# Fitting two helices to the loops of a STAS/SEC14 protein

How can a binder grip a surface where greasy side chains sit among polar groups and positive charges? It has to cover the former without stranding the latter away from water. That was the problem posed by this site on a STAS/SEC14 domain-containing protein from unclassified candidate division Zixibacteria.

Target sequence: MSFSMNFTIDADQERRVIFSKIYGIWKEETAHEYHDEFMKVVQPLLTEKWVKLINLLNWKTSYPEMVAVIGEHINWCHTHNAVYSIYVVDNPITRNQLKRMIAHSDYPEECKIFASVSEADRFLKEKGF

The starting design, a 63-residue minibinder: HLTPKNQKKFDAVADKNYAILDKIVFDITATTESEKEANRRSLAAIDKFMALIIRTEKALLAE

Co-folded model of the target and the binder:
């Protein structure tokens, strides 16, 4: 089991969905790197409604400073045409951490939590993404 | 950044203590009737784990 931080960010431009996978233990610097890369990847989608699906099944936890950084990342998304922030998490350690980060944002109602990727993806498809 | 040797030491400490944290959070969830209180206690345990991780990384970076 790896605790090294890593992430992937990929756009499905036809569906207008940003897919991301999060790994390991994150620091504030990692969150800033993630946000910078996320902004580059999402650029073609910013003029219309888009959504994100964030797979947290391999995420372990984060340094305390990340709560504010991720909260502001969520705010940035939803002030730039994001409609949903969808998270996939299957254990209470990461779910509780995620909820703390969501609560730090101004957009808690736009954030949805699912236990599996398939449930999360089905929700997005039902909403027209 | 940690050396490869010190990264292995860090991962071993993290793996052991994450397994302990998992048992603690499971026990909190199973024995605390209030969901709000269970969440509060679980977040406190997670914060203590992160304090250990921070101390461990700092010590290994100083080697």
């Amino acid at each position: 089991m790896s605790f090294s931080m890593n992430f992937t960010i990929d756009a499905d431009q036809e569906r207008r969905v940003i897919f991301s996978k999060i790994y390991g233990i994150w620091k504030e610097e990692t969150a800033h790197e993630y946000h910078d890369e996320f902004m580059k990847v999402v650029q073609p989608l910013l003029t219309e409604k888009w959504v994100k699906l964030i797979n947290l099944l391999n995420w372990k936890t984060s340094y305390p400073e990340m709560v504010a950084v991720i909260g502001e990342h969520i705010n940035w998304c939803h002030t730039h045409n994001a409609v949903y922030s969808i998270y996939v998490v299957d254990n209470p350690i990461t779910r509780n951490q995620l909820k703390r980060m969501i609560a730090h944002s101004d957009y808690p109602e736009e954030c949805k939590i699912f236990a599996s990727v398939s449930e999360a993806d089905r929700f997005l498809k039902e909403k027209g993404f | 950044h940690l050396t490869p040797k010190n990264q292995k030491k860090f991962d071993a400490v993290a793996d052991k203590n994450y397994a302990i944290l998992d048992k603690i959070v499971f026990d909190i969830t199973a024995t605390t009737e209030s969901e709000k209180e269970a969440n509060r206690r679980s977040l406190a345990a997670i914060d203590k784990f992160m304090a250990l991780i921070i101390r461990t990384e700092k010590a290994l970076l100083a080697e």

All structures and binding effects described here were computed, not measured. Each design was made from, and compared with, the best design so far.

## The middle of helix 1 and the far end of helix 2

Y18->K + D22->Y scored far below the starting design. In binder helix 1, Y18 had rested against target F3, K60 and I93 and hydrogen-bonded to the K60 backbone, while binder D22 only grazed target I93. The variant could not be placed reliably, and neither change could be blamed alone.

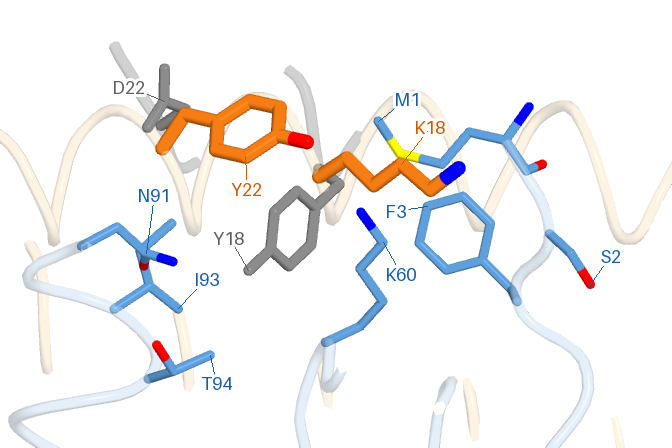
Y18->K + D22->Y laid onto the starting pose near target F3, K60 and I93, with old side chains gray, new ones orange and target residues blue. Each close-up shows one of several predicted models, with close polar atoms joined by dashes; a bond that most other predictions lack is treated as absent in the text.

With Y18->D + E57->R, predicted affinity fell sharply. Besides removing the ring, this reversed the charge of binder E57 in helix 2, which had formed a salt bridge with target K27 and a hydrogen bond with target Y63. Arginine might have repelled that lysine, though no dependable structure showed it.

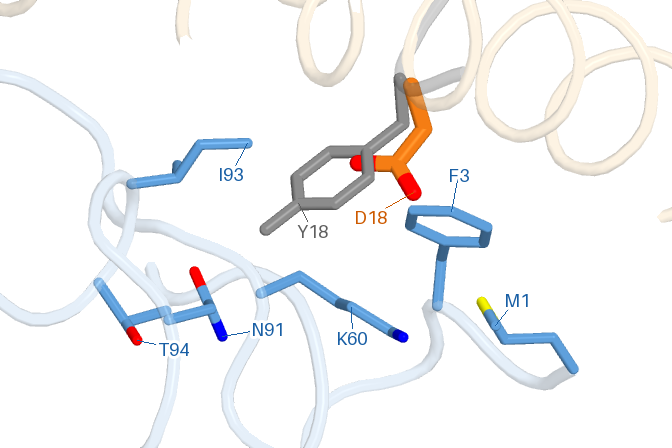
Y18->D overlaid on the starting pose beside target F3, K60 and I93.

M50->I + E57->F was expected to hurt badly. Binder M50, in helix 2, had lain along target loop residues T61, S62 and Y63. The new arrangement was uncertain, but isoleucine is less flexible than methionine, and phenylalanine cannot reproduce glutamate's polar bonds.

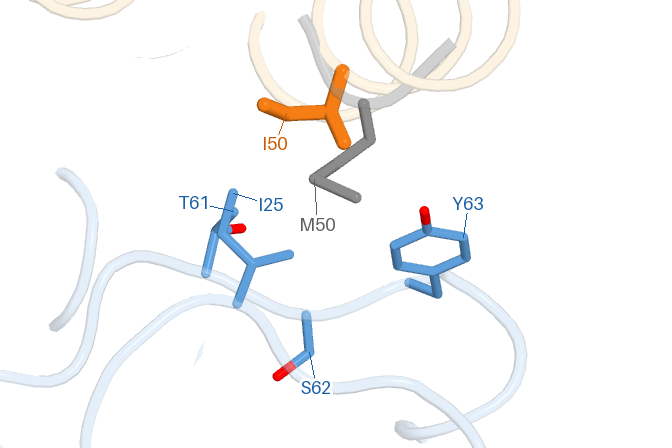
M50->I superimposed on the starting pose by target T61, S62 and Y63.

## Packing along both helices

D15->P was predicted to be harmful. Binder D15 had leaned on target F3. Proline lacks the backbone hydrogen that a helix relies on, so it may have distorted helix 1, although its own contacts were unresolved.

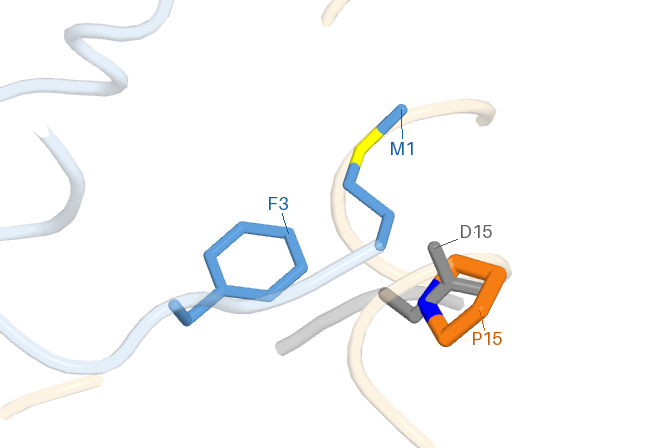
D15->P placed on the starting pose near target M1 and F3.

For M50->T, predicted binding was weaker, with no clear binding geometry. The short, polar threonine probably could not match methionine's reach across target T61, S62 and Y63.

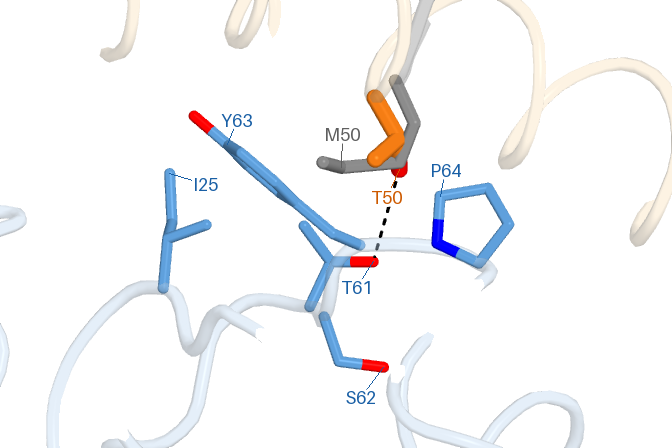
M50->T beside target T61, S62, Y63 and P64.

D15->S + V25->I scored far below the start. Both changes lay in helix 1, where D15 had met target F3 and V25 had covered target P92 and I93. No trustworthy pose emerged, and the old contacts did not explain so large a loss.

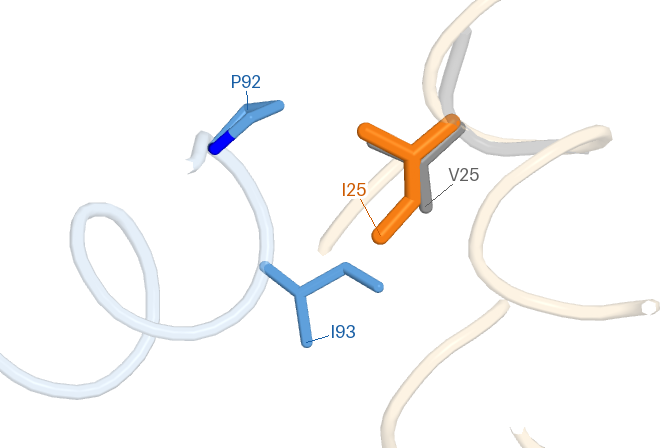
V25->I laid onto the starting pose next to target P92 and I93.

L21->M lowered predicted affinity. Binder L21, in helix 1, had nestled against target I93. Methionine's placement was uncertain, but a floppier chain may have fitted that small hydrophobic surface less well than branched leucine.

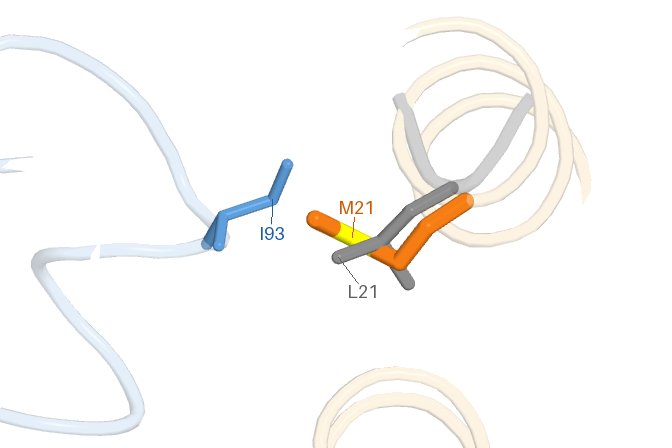
L21->M overlaid on the starting pose with target I93.

A14->M + V25->L was expected to hurt. Both changes enlarged helix 1 side chains, the first facing target F3 and the second target P92 and I93. The resulting complex was poorly defined, and their effects could not be separated.

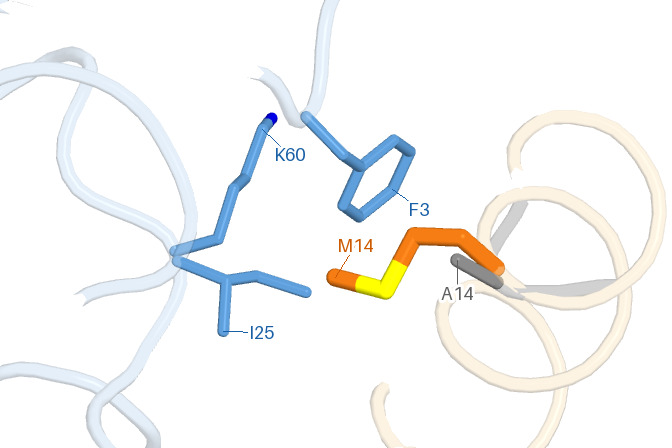
A14->M superimposed on the starting pose near target F3, I25 and K60.

L43->Q + M50->S scored below the start. In helix 2, L43 had sat against target N96 and R100, and M50 against the loop around target Y63. Making both polar plausibly gave up useful packing, though the new contacts could not be established.

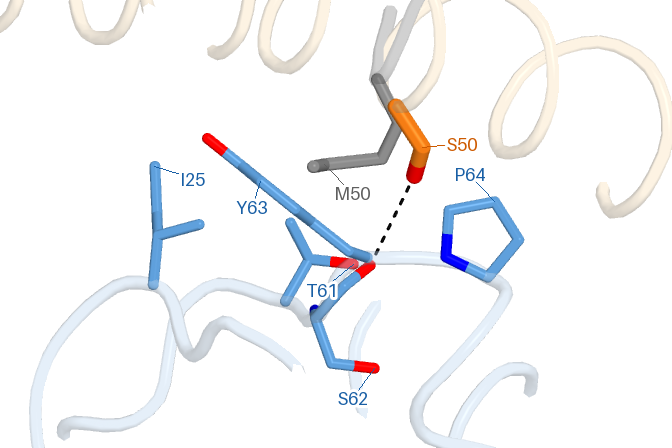
M50->S near target T61, S62 and Y63.

Y18->S weakened predicted binding and left the binder's position in doubt. Serine was probably too short to reach the target K60 backbone or to replace tyrosine's packing there.

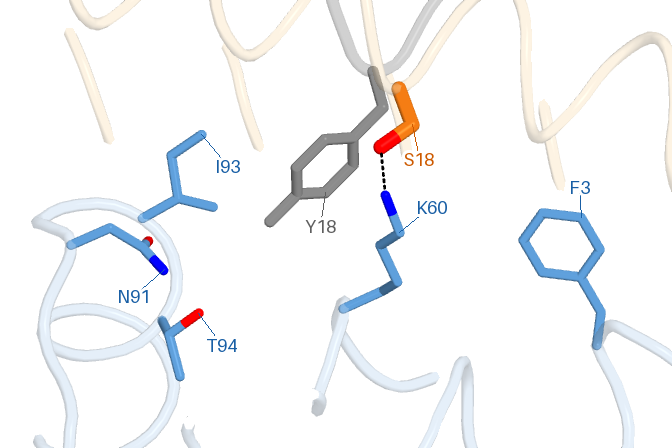
Y18->S among target F3, K60, N91 and I93.

I54->L was predicted to be harmful. Binder I54, in helix 2, had pressed against target Y63. Leucine is the same size but branches differently, which suggested that shape mattered, although there was no reliable structure to confirm it.

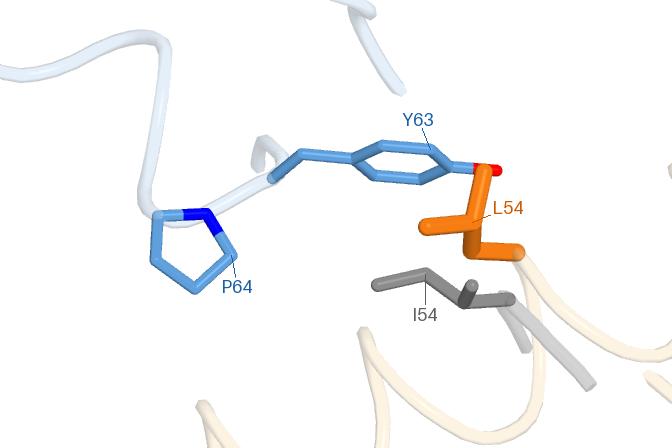
I54->L beside target Y63 and P64.

With A14->F, predicted affinity rose sharply. Alanine had touched target F3, whereas phenylalanine reached from helix 1 to target I25, K60 and T61. Its broad ring probably buried the nonpolar parts of these loop residues, including lysine's hydrocarbon stem. The gain came even though binder Y18 lost contact with target F3, binder F49 with target T61, and binder M50 with target S62. This became the best design so far, and F14 was carried forward.

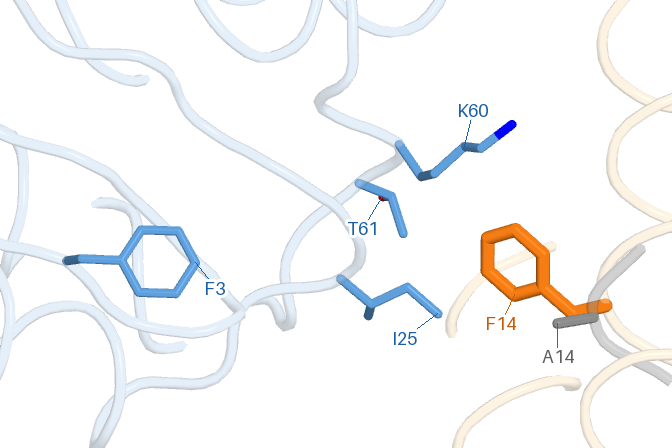
A14->F with target F3, I25, K60 and T61.

## Along the target helix

Added to the F14 design, N39->D was predicted to be harmless but no real help, and it was not kept. Binder N39, in helix 2, had hydrogen-bonded to target N96, while aspartate formed a salt bridge with target K99 instead. The exchange was apparently about even.

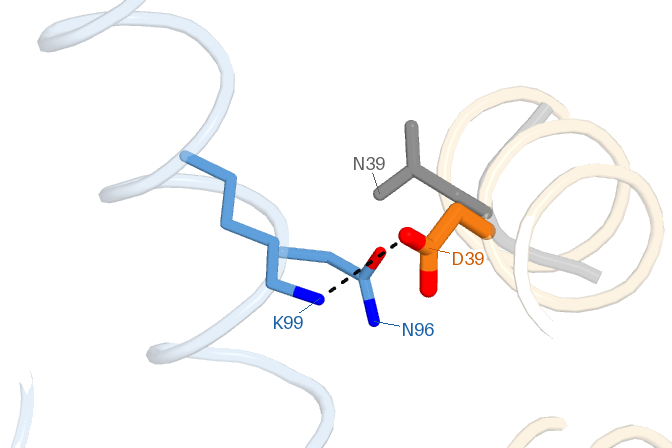
N39->D near target N96 and K99.

E35->W made predicted binding much weaker. Binder E35, also in helix 2, had formed a salt bridge with target K99. The variant had no convincing pose, perhaps because a bulky, neutral ring replaced that charge pairing.

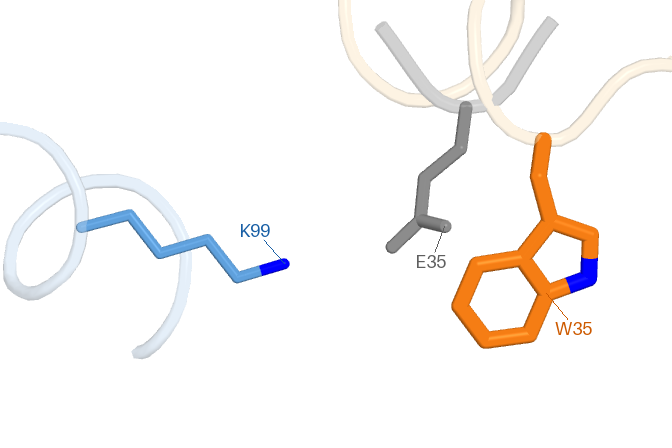
E35->W next to target K99.

D22->Y + N39->D scored above the F14 design. Binder D22 had only brushed target N91 and I93, but tyrosine settled against N91, P92 and I93, at the start of the target helix. Binder D39 again traded target N96 for K99, and binder V25 lost contact with target I93. Since N39->D alone had been neutral, the ring's added packing was the likelier source of the gain. Its earlier poor showing had come alongside Y18->K and without F14. Both changes were carried forward in the new best design so far.

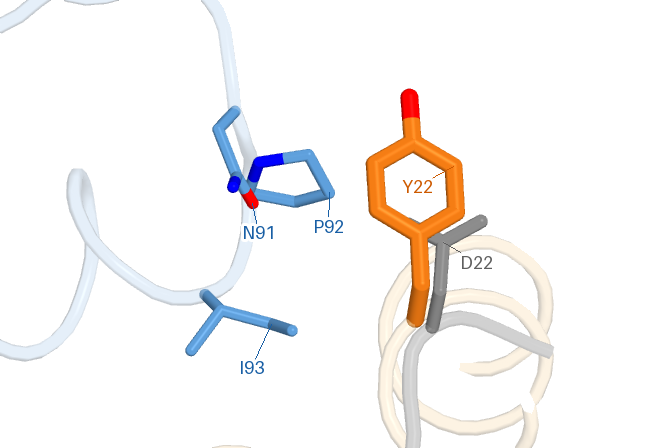
D22->Y beside target N91, P92 and I93.

T29->I left predicted affinity about where it was and was not retained. Binder T29, in helix 1, had made no consistent contact, and isoleucine only skimmed target P92, probably burying too little surface to matter.

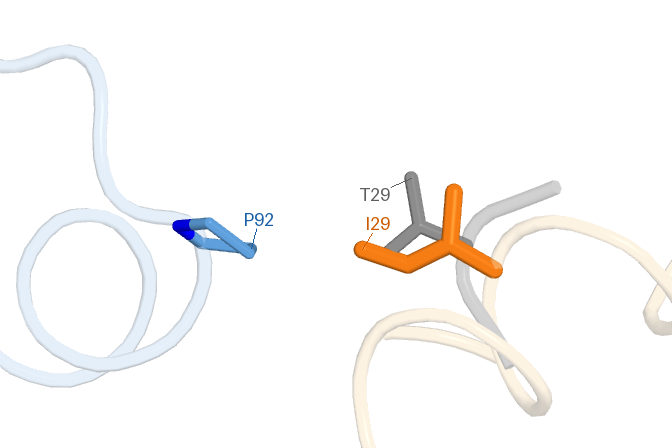
T29->I near target P92.

## Between the target's loop and helix

Y18->R + L43->A scored about level with the best design so far. Arginine preserved tyrosine's packing and backbone hydrogen bond with target K60, but not its contact with target I93 or its hydrogen bond to target N91. Alanine still touched target R100 but no longer N96. Elsewhere, binder Y22 lost target I93, while binder F10 met target I25, and target N96 gained packing from binder I46 and a backbone hydrogen bond with binder D39. These gains may have offset the losses. Neither change was kept.

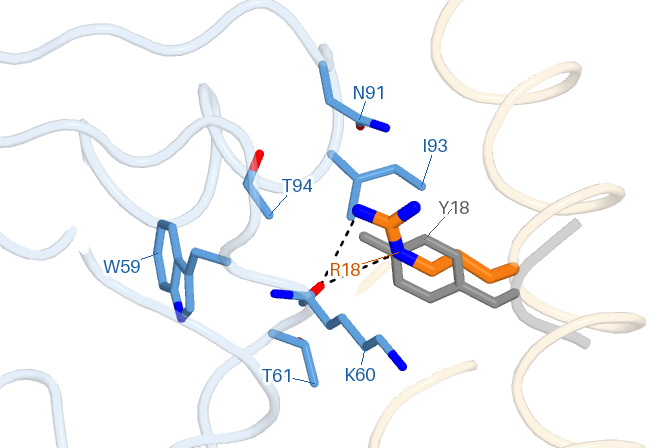
Y18->R among target K60, T61, N91 and I93.

I46->Y was predicted to be very harmful. Binder I46, in helix 2, had fitted against target I93 and Q97. Tyrosine kept those contacts and added hydrogen bonds to target T61 and the S62 backbone, while binder M50 lost its hold on target T61. The contacts alone did not explain the size of the drop, though the larger ring may have crowded the interface.

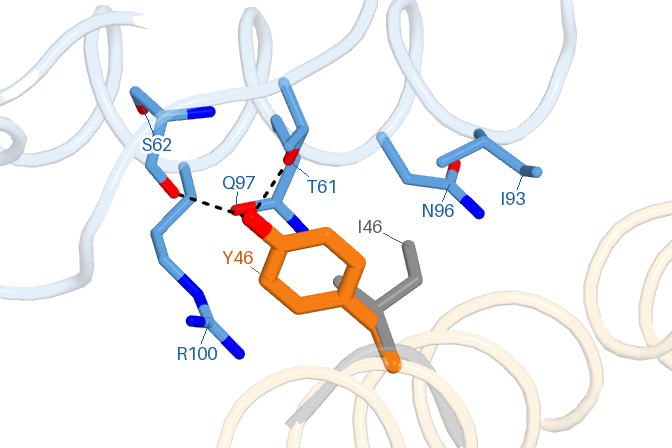
I46->Y with target T61, S62, I93 and Q97.

## The whole interface

The best design overall carried A14->F + D22->Y + N39->D. It scored far above the start and had a confidently predicted interface.

Final sequence: HLTPKNQKKFDAVFDKNYAILYKIVFDITATTESEKEADRRSLAAIDKFMALIIRTEKALLAE

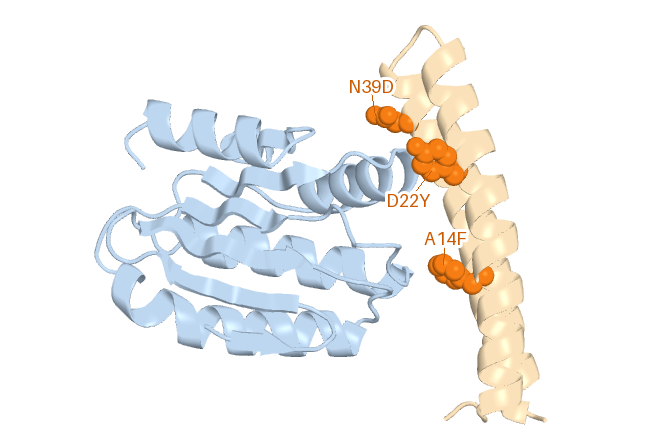
The final complex, with the target pale blue, the binder pale orange and the side chains from A14->F + D22->Y + N39->D as orange spheres.

On binder helix 1, the predictions favored aromatic rings: phenylalanine at 14 against target I25, K60 and T61, and probably tyrosine at 22 against target N91, P92 and I93. Binder L21 and V25 completed that hydrophobic face. Position 18 seemed to need a side chain long enough to pack against target K60 and bond to its backbone. Tyrosine did so, as did arginine in one combination, whereas designs with serine, aspartate or lysine there scored lower.

On binder helix 2, the favored pattern was a compact isoleucine at 46, a long methionine at 50 and isoleucine at 54. Acidic side chains flanked them, with binder E35 facing target K99, binder D47 facing target R100 and binder E57 facing target K27, although D47 was never varied and E57 never alone. Position 39 accepted asparagine or aspartate.

The predictions argued against proline within helix 1, short polar residues at 50, and bulky rings at 35 or 46, even where a ring added hydrogen bonds. They also disfavored the mild-looking changes at 21 and 54, where the right shape appeared to matter as well as hydrophobicity.